The target is a bacterial glutaredoxin.

Target sequence: MKKVIIYSTRICPYCMRAKNFLDKKEIPYEDIMVDENPDQLQIMMEKSKRQSVPQIFIGDYHIGGFDDLVEHDMDGKLDDLLKG

Starting binder: HKSNKEILVEGIEKLAEEYPPKVRKQILKIAEKIKKVDSDSATELYDAVSELIKETMDEMANGELPELSDKEQELLLEALQKIHDMALKLLGNQ

Predicted structure:
């Protein structure tokens, strides 16, 4: 299965929703808190071309934020991305 | 040349215009509290925003904002996320 990474902060409402979504689907993820890690904030911005959180990646594929995660699941694409 | 606080406060005040009166009131409370922060540091402003967002979410969870409908609470959560994004952008730009 592909690695799931979420770039988040400690107090980000939609980050909490994204993590709850992944938890409910039993999808493991690495949580990178960019408010605690300035170098990681820069990496997130370079990889995603975005300055907001959450930013969710499956392998090298950029899902986007919480709404994008839900949309990929509704479209039946999430399982395929996880398998590669 | 605008300060970090001016950028943040103006952004929050402009955001408030997009929301119904009861939600707008909560957003403007945050703007007023940010005006009182005695610092222009992006880090200190981000920390202040984060604390205010946590307080507001705790109030909603504890039933301390009974004047807001369920829909108005969802709109407030959306606004809090946008305010968080504004403050995070200040951190990323320093």

All the complexes described here are computed models, and every binding outcome is a prediction drawn from them rather than a measurement.

The first step puts S50V and Q81L into the starting binder, and computed binding goes down sharply. On binder helix 3, valine lies against target I11 much as serine does. The bigger change is on helix 4, where Q81 rests against target Y14 and hydrogen-bonds to the backbone of Y14 and V53. Leucine cannot make those bonds and settles on target P13, while binder E74 loses its salt bridge to target R17. Position 81 is the likelier culprit, though the substitutions arrive together.

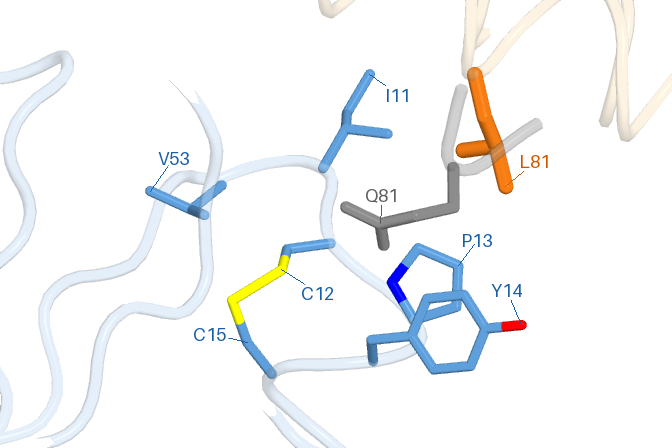
Q81L beside target P13, Y14 and V53, with the old side chain in gray, the new one in orange and target residues in blue. Each close-up shows one of several predicted models, with close polar atoms joined by dashes; a bond that most other predictions lack is treated as absent in the text.

L88Q with K89Y, again on the starting design, gives a large predicted loss. Binder L88 nestles against target L41, S52 and V53, a largely nonpolar patch that the polar glutamine only brushes. Next door, tyrosine keeps little of the lysine's contact with target Q51. Both positions loosen their hold, so either could contribute.

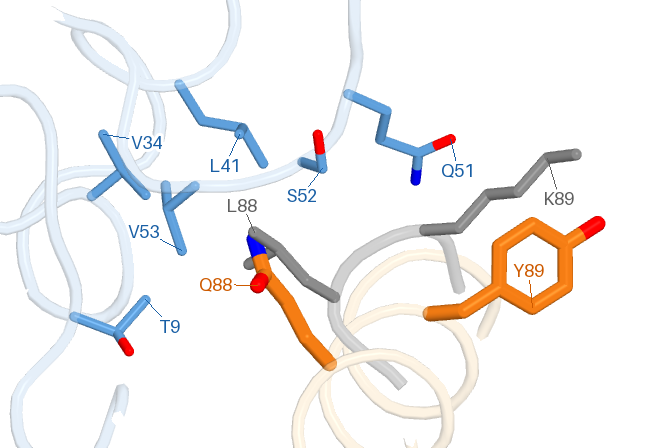
L88Q and K89Y with target L41, Q51, S52 and V53.

Q81W on its own is predicted to be severely damaging. The variant cannot be placed reliably on the target, so there are no new contacts to read. Presumably the bulky indole cannot reproduce the way a slim glutamine amide meets the backbone of target Y14 and V53.

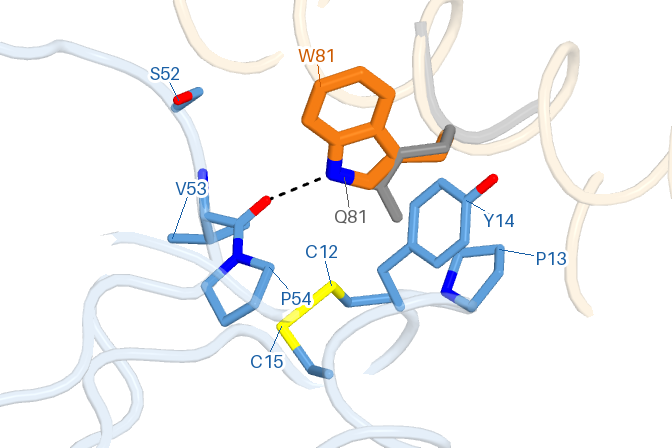
Q81W among target P13, Y14, S52 and V53.

With Y46K, computed binding stays about level. The tyrosine on binder helix 3 leans on target D35, and lysine turns that contact into a salt bridge, while binder I53 picks up target P13. The charge pair may simply repay what the ring provides. The starting design remains the current lead.

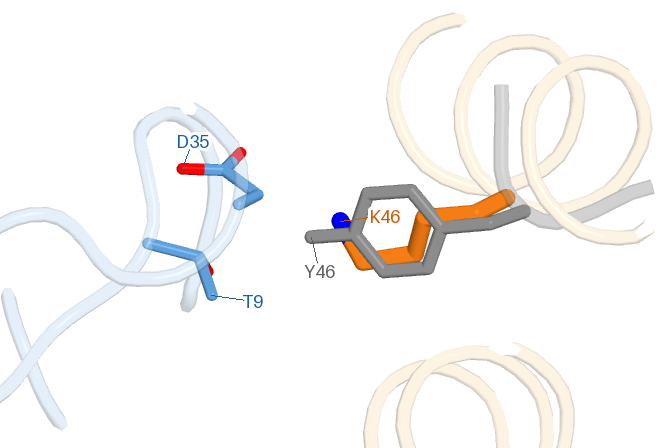
Y46K next to target T9 and D35.

Pairing L88Y with L91A brings a large predicted loss. Tyrosine at 88 still reaches target L41, but trades S52 and V53 for T9 and D35, and binder K89 comes away from target Q51. Alanine at 91 gives up only a glancing touch on target L41. That points to a poor fit of the ring at 88, without isolating it.

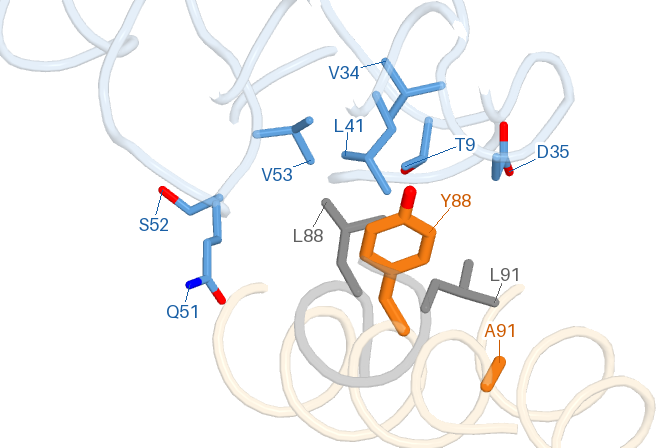
L88Y and L91A with target T9, D35, L41 and V53.

The next step combines S50W and H84T, and computed binding falls steeply. Binder H84, on helix 4, hydrogen-bonds to target T9 and sits against T9 and C12. The shorter threonine loses the bond and merely skims that surface. Tryptophan at 50 keeps target I11 and adds R10, so either its extra contact fails to compensate or its bulk is itself a burden.

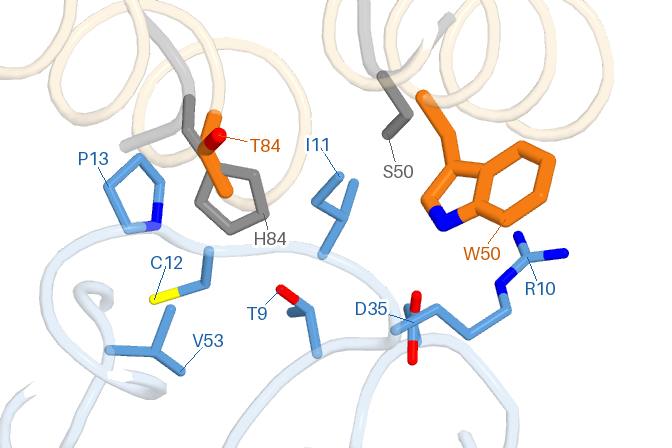
H84T and S50W around target T9, R10, I11 and C12.

K54E together with G92A gives a predicted gain. On helix 3, glutamate keeps the lysine's contact with target I11 and forms a salt bridge with target R10. Near the end of helix 4, glycine hardly reaches the target, whereas alanine sets its methyl group against target L41 and M45. Alanine also generally favors a helix more than glycine does. Either substitution could be responsible, and both are carried forward in the current lead.

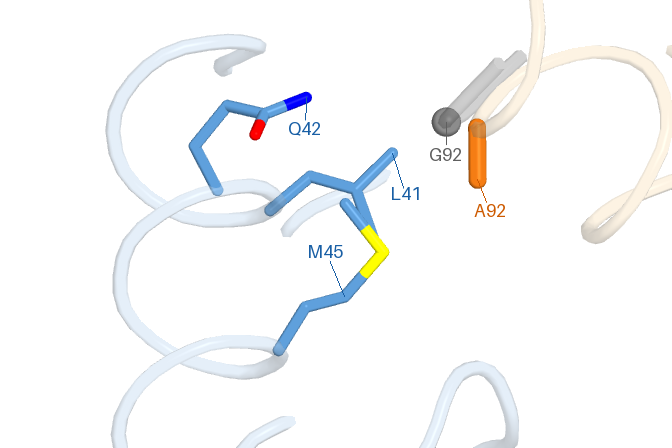
G92A facing target L41, Q42 and M45.

H84N, added to that design, is predicted to be advantageous. Asparagine preserves the hydrogen bond to target T9 while shedding the ring's packing against target T9, I11 and C12. The smaller side chain may let its neighbors seat better: binder L88 now reaches target V34, and binder L91 and Y46 gain, respectively, a contact and a hydrogen bond with target D35. The salt bridge from binder E54 to target R10 disappears, but N84 joins the current lead.

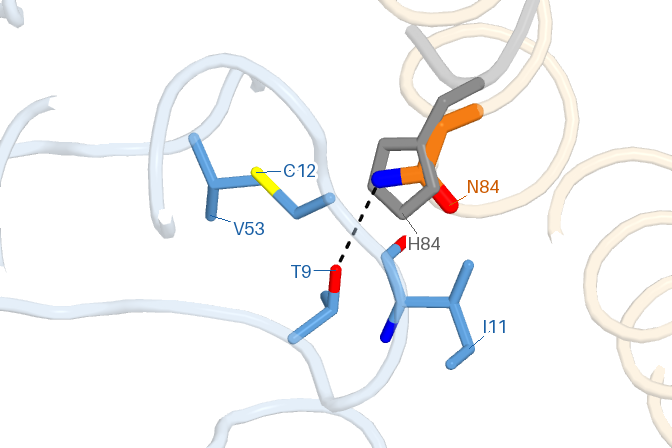
H84N beside target T9, I11, C12 and V53.

Q81M and L91Y together send computed binding far down. Methionine lies along target C12, P13 and Y14, but has no amide to bond with the backbone of Y14 and V53. Tyrosine at 91 adds a hydrogen bond to the backbone of target D35 and a contact with L41. Since methionine is close to glutamine in size, the result suggests that polar chemistry matters at 81, although a cost from Y91 cannot be excluded.

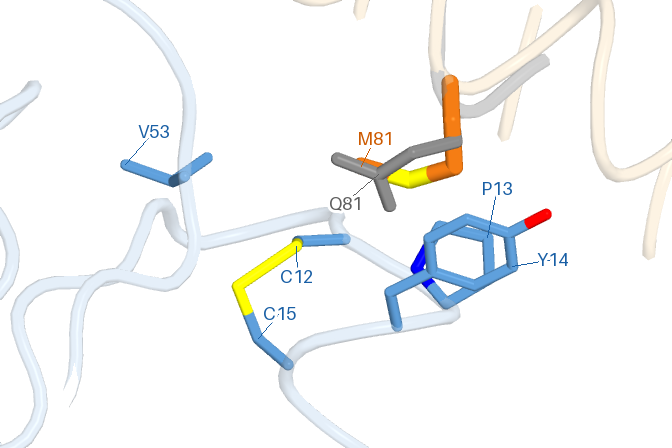
Q81M with target C12, P13, Y14 and V53.

Q81W with L88T is predicted to be strongly damaging. Here tryptophan does find a position, covering target P13, Y14 and S52 and even bonding to the V53 backbone, but the bond to the Y14 backbone is gone. Threonine at 88 retains only target L41, where leucine also spans T9, V34 and V53. Both changes plausibly hurt.

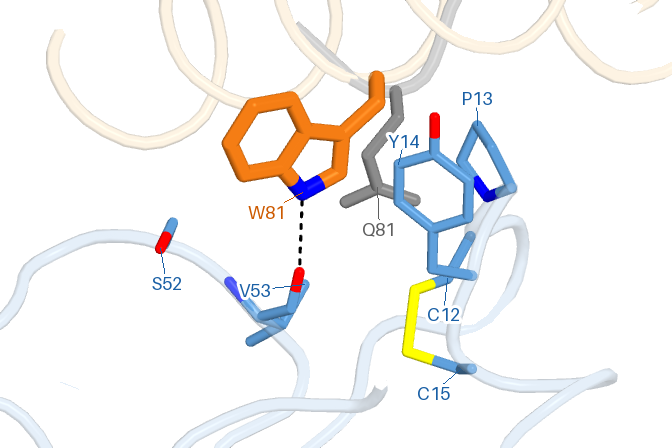
Q81W against target P13, Y14, S52 and V53.

A step with M57R and L88Y produces a large predicted loss. In the current lead, M57 on helix 3 covers target P13 and M16, and L88 fills the patch around target V34, L41 and V53. The variant has no trustworthy docked arrangement, so it is only an inference that a charge at one nonpolar site and a broad ring at the other fit badly.

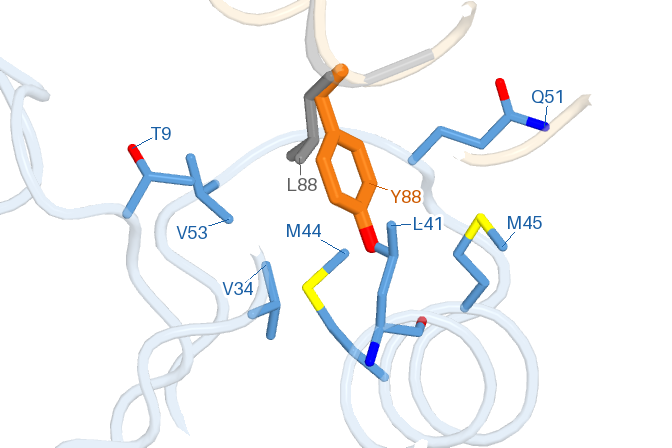
L88Y, with the variant laid onto the earlier design's pose, near target V34, L41 and V53.

When Q81L is combined with K89S, computed binding drops heavily. The modeled complex is too uncertain to supply new contacts. Leucine removes the amide that engages the backbone of target Y14 and V53, and serine is probably too short to replace lysine against target Q51. The earlier results at 81 make that position the stronger suspect.

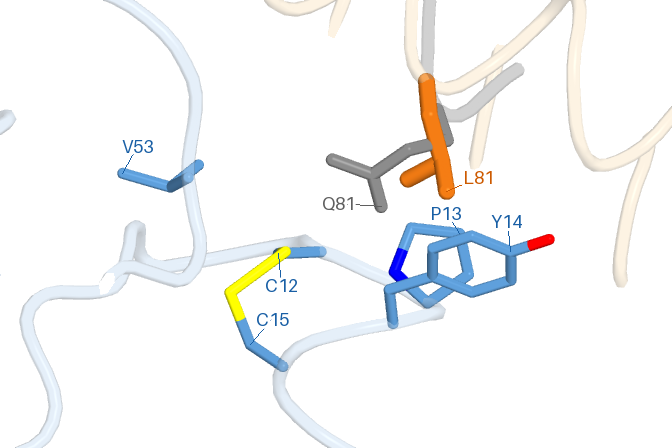
Q81L near target C12, P13, Y14 and V53.

Q81F plus K89Y is predicted to be highly damaging, and again no dependable binding geometry emerges. An aromatic ring might seem a natural partner for target Y14, but phenylalanine cannot supply the glutamine's hydrogen bonds to the backbone. Any cost of replacing binder K89 beside target Q51 cannot be separated out.

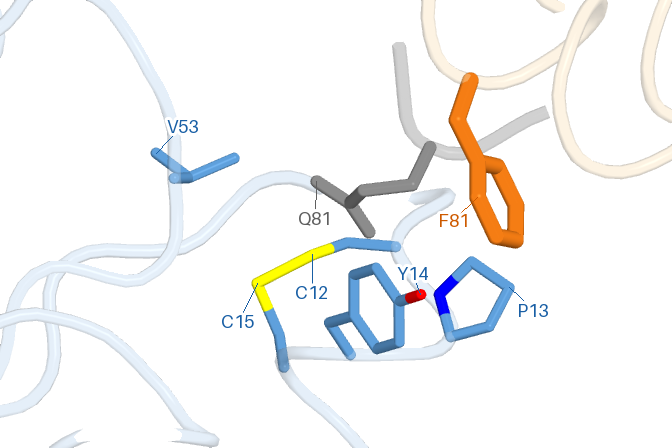
Q81F near target P13, Y14, C15 and V53.

Y46N and E54M are predicted to be tolerated, with no clear change either way. Asparagine gives up the tyrosine's hydrogen bond to target D35 and only grazes R10 and D35. Methionine rests on target I11 just as glutamate does, which suggests that a charge at 54 is dispensable. Neither substitution is kept.

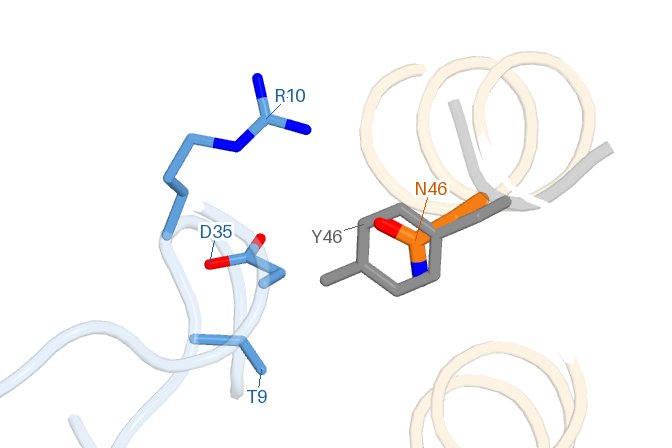
Y46N with target T9, R10 and D35.

L88F alone causes a large predicted loss. Phenylalanine keeps target T9, V34 and L41, but leaves V53 and touches D35 instead. Its neighbors on helix 4 let go as well: binder D85 loses target S52, binder L91 loses target D35, and binder A92 loses target L41. Hydrophobicity is evidently not enough, and the flat ring seems to unsettle a stretch of helix that the branched leucine allows to lie close.

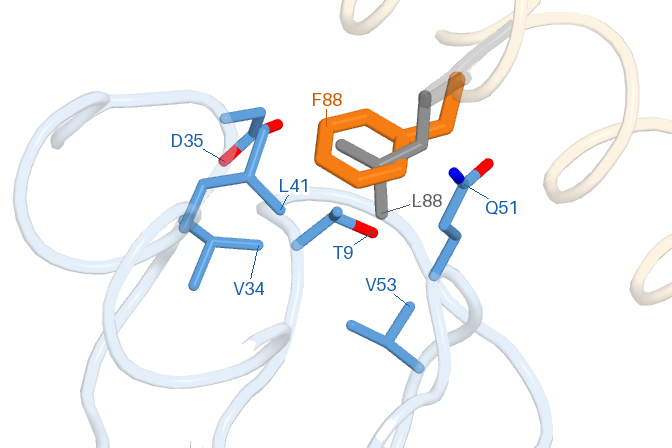
L88F among target T9, V34, D35, L41 and V53.

With Y46F and P66G, computed binding goes up. Removing the hydroxyl at 46 sacrifices the hydrogen bond to target D35, yet the ring stays against D35 and now meets target T9 too. Binder position 66 lies in a loop and has no lasting target contact as either proline or glycine, so any effect would be indirect, perhaps through loop flexibility. The credit cannot be divided, and both substitutions enter the current lead.

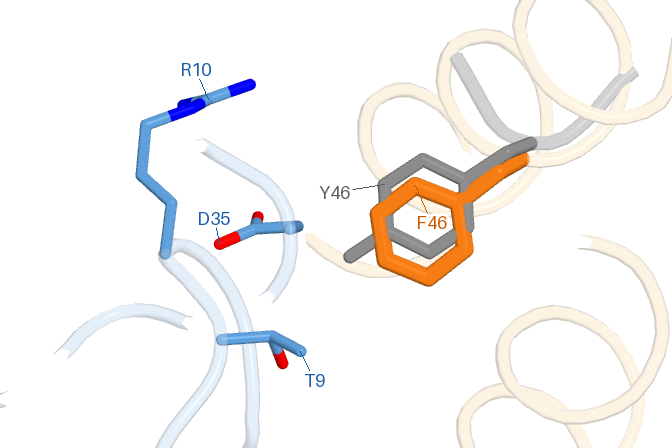
Y46F beside target T9, R10 and D35.

E54K with A87G leaves computed binding essentially unchanged. Lysine lies on target I11 as glutamate does, and binder position 87 makes no persistent contact before or after. That the original charge can return at 54 hints that G92A matters more in the earlier pairing with K54E, though A87G clouds the comparison. The current lead keeps E54 and A87.

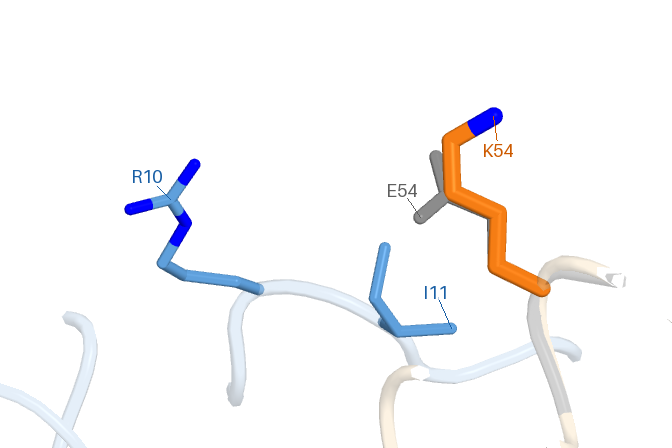
E54K next to target R10 and I11.

The reversal N84H is predicted to be damaging. Histidine keeps the bond to target T9, adds one to the I11 backbone and presses against T9 and C12, so locally it looks richer. Elsewhere, however, binder L77 leaves target P13, and binder D85 loses both its contact with target S52 and its bond to the V53 backbone. The ring appears to win its own contacts at its neighbors' expense, and N84 stays.

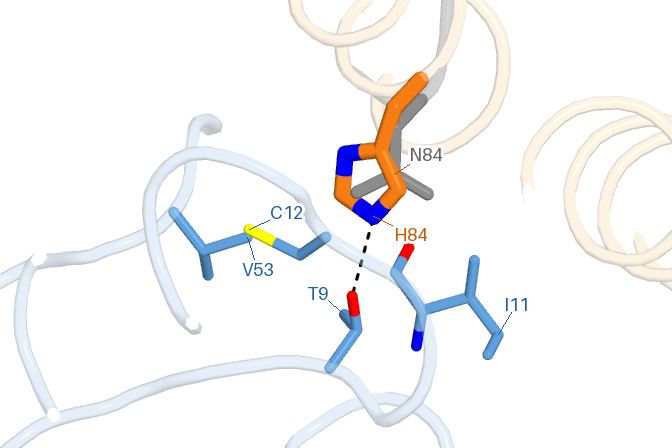
N84H with target T9, I11, C12 and V53.

F46N combined with S50L gives a large predicted loss. Asparagine replaces the ring's packing on target T9 and D35 with faint contacts to R10 and D35. Leucine at 50 keeps target I11 and adds R10, which also forms a salt bridge with binder D47. Because asparagine at 46 is tolerated in an earlier background, crowding at 50 is a reasonable suspicion, but losing the phenylalanine may matter too.

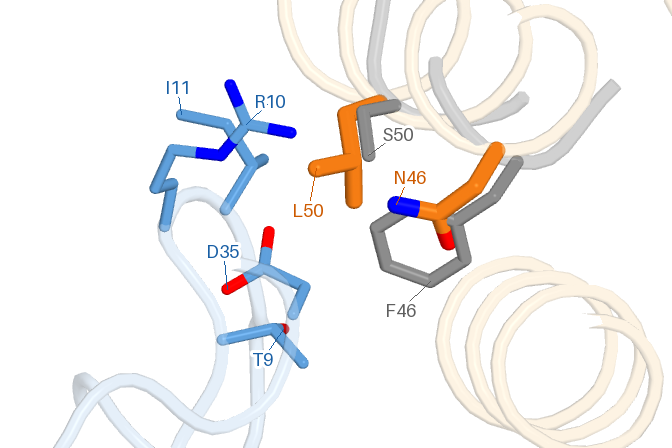
S50L and F46N around target T9, R10, I11 and D35.

The best design overall is therefore the current lead, which carries Y46F, K54E, P66G, H84N and G92A and shows a large predicted gain over the start.

Final binder: HKSNKEILVEGIEKLAEEYPPKVRKQILKIAEKIKKVDSDSATELFDAVSELIEETMDEMANGELGELSDKEQELLLEALQKINDMALKLLANQ

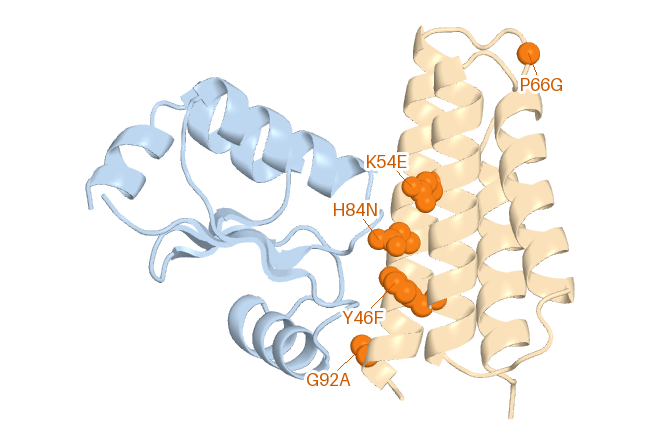
The whole final complex, with the target in pale blue, the binder in pale orange and side chains that differ from the start as orange spheres.

Against this glutaredoxin, the predictions favor a binder anchored by positions 81, 84 and 88 of helix 4. At 81 they favor glutamine, whose amide bonds to the backbone of target Y14 and V53. At 84 they favor asparagine, which bonds to target T9 and seems to leave room for binder D85 to reach target S52 and V53. At 88 they favor leucine, fitted among target T9, V34, L41, S52 and V53. A small nonpolar alanine at 92, against target M45, probably helps, though it is never tested alone.

Helix 3 supplies the supporting surface, with binder F46 on target T9 and D35, and binder S50, I53, E54 and M57 along target I11, P13 and M16. Positions 46 and 54 appear to accept varied side chains, and a salt bridge from either brings no clear predicted benefit of its own. Serine is the cautious choice at 50, as are methionine at 57 and lysine at 89, although their replacements are only seen alongside other substitutions.

The predictions argue against hydrophobic or aromatic replacements at 81, aromatic or polar ones at 88, and histidine in place of asparagine at 84. They favor side chains that match the local shape and hydrogen bonding while leaving their neighbors seated, even where a larger residue would touch more of the target.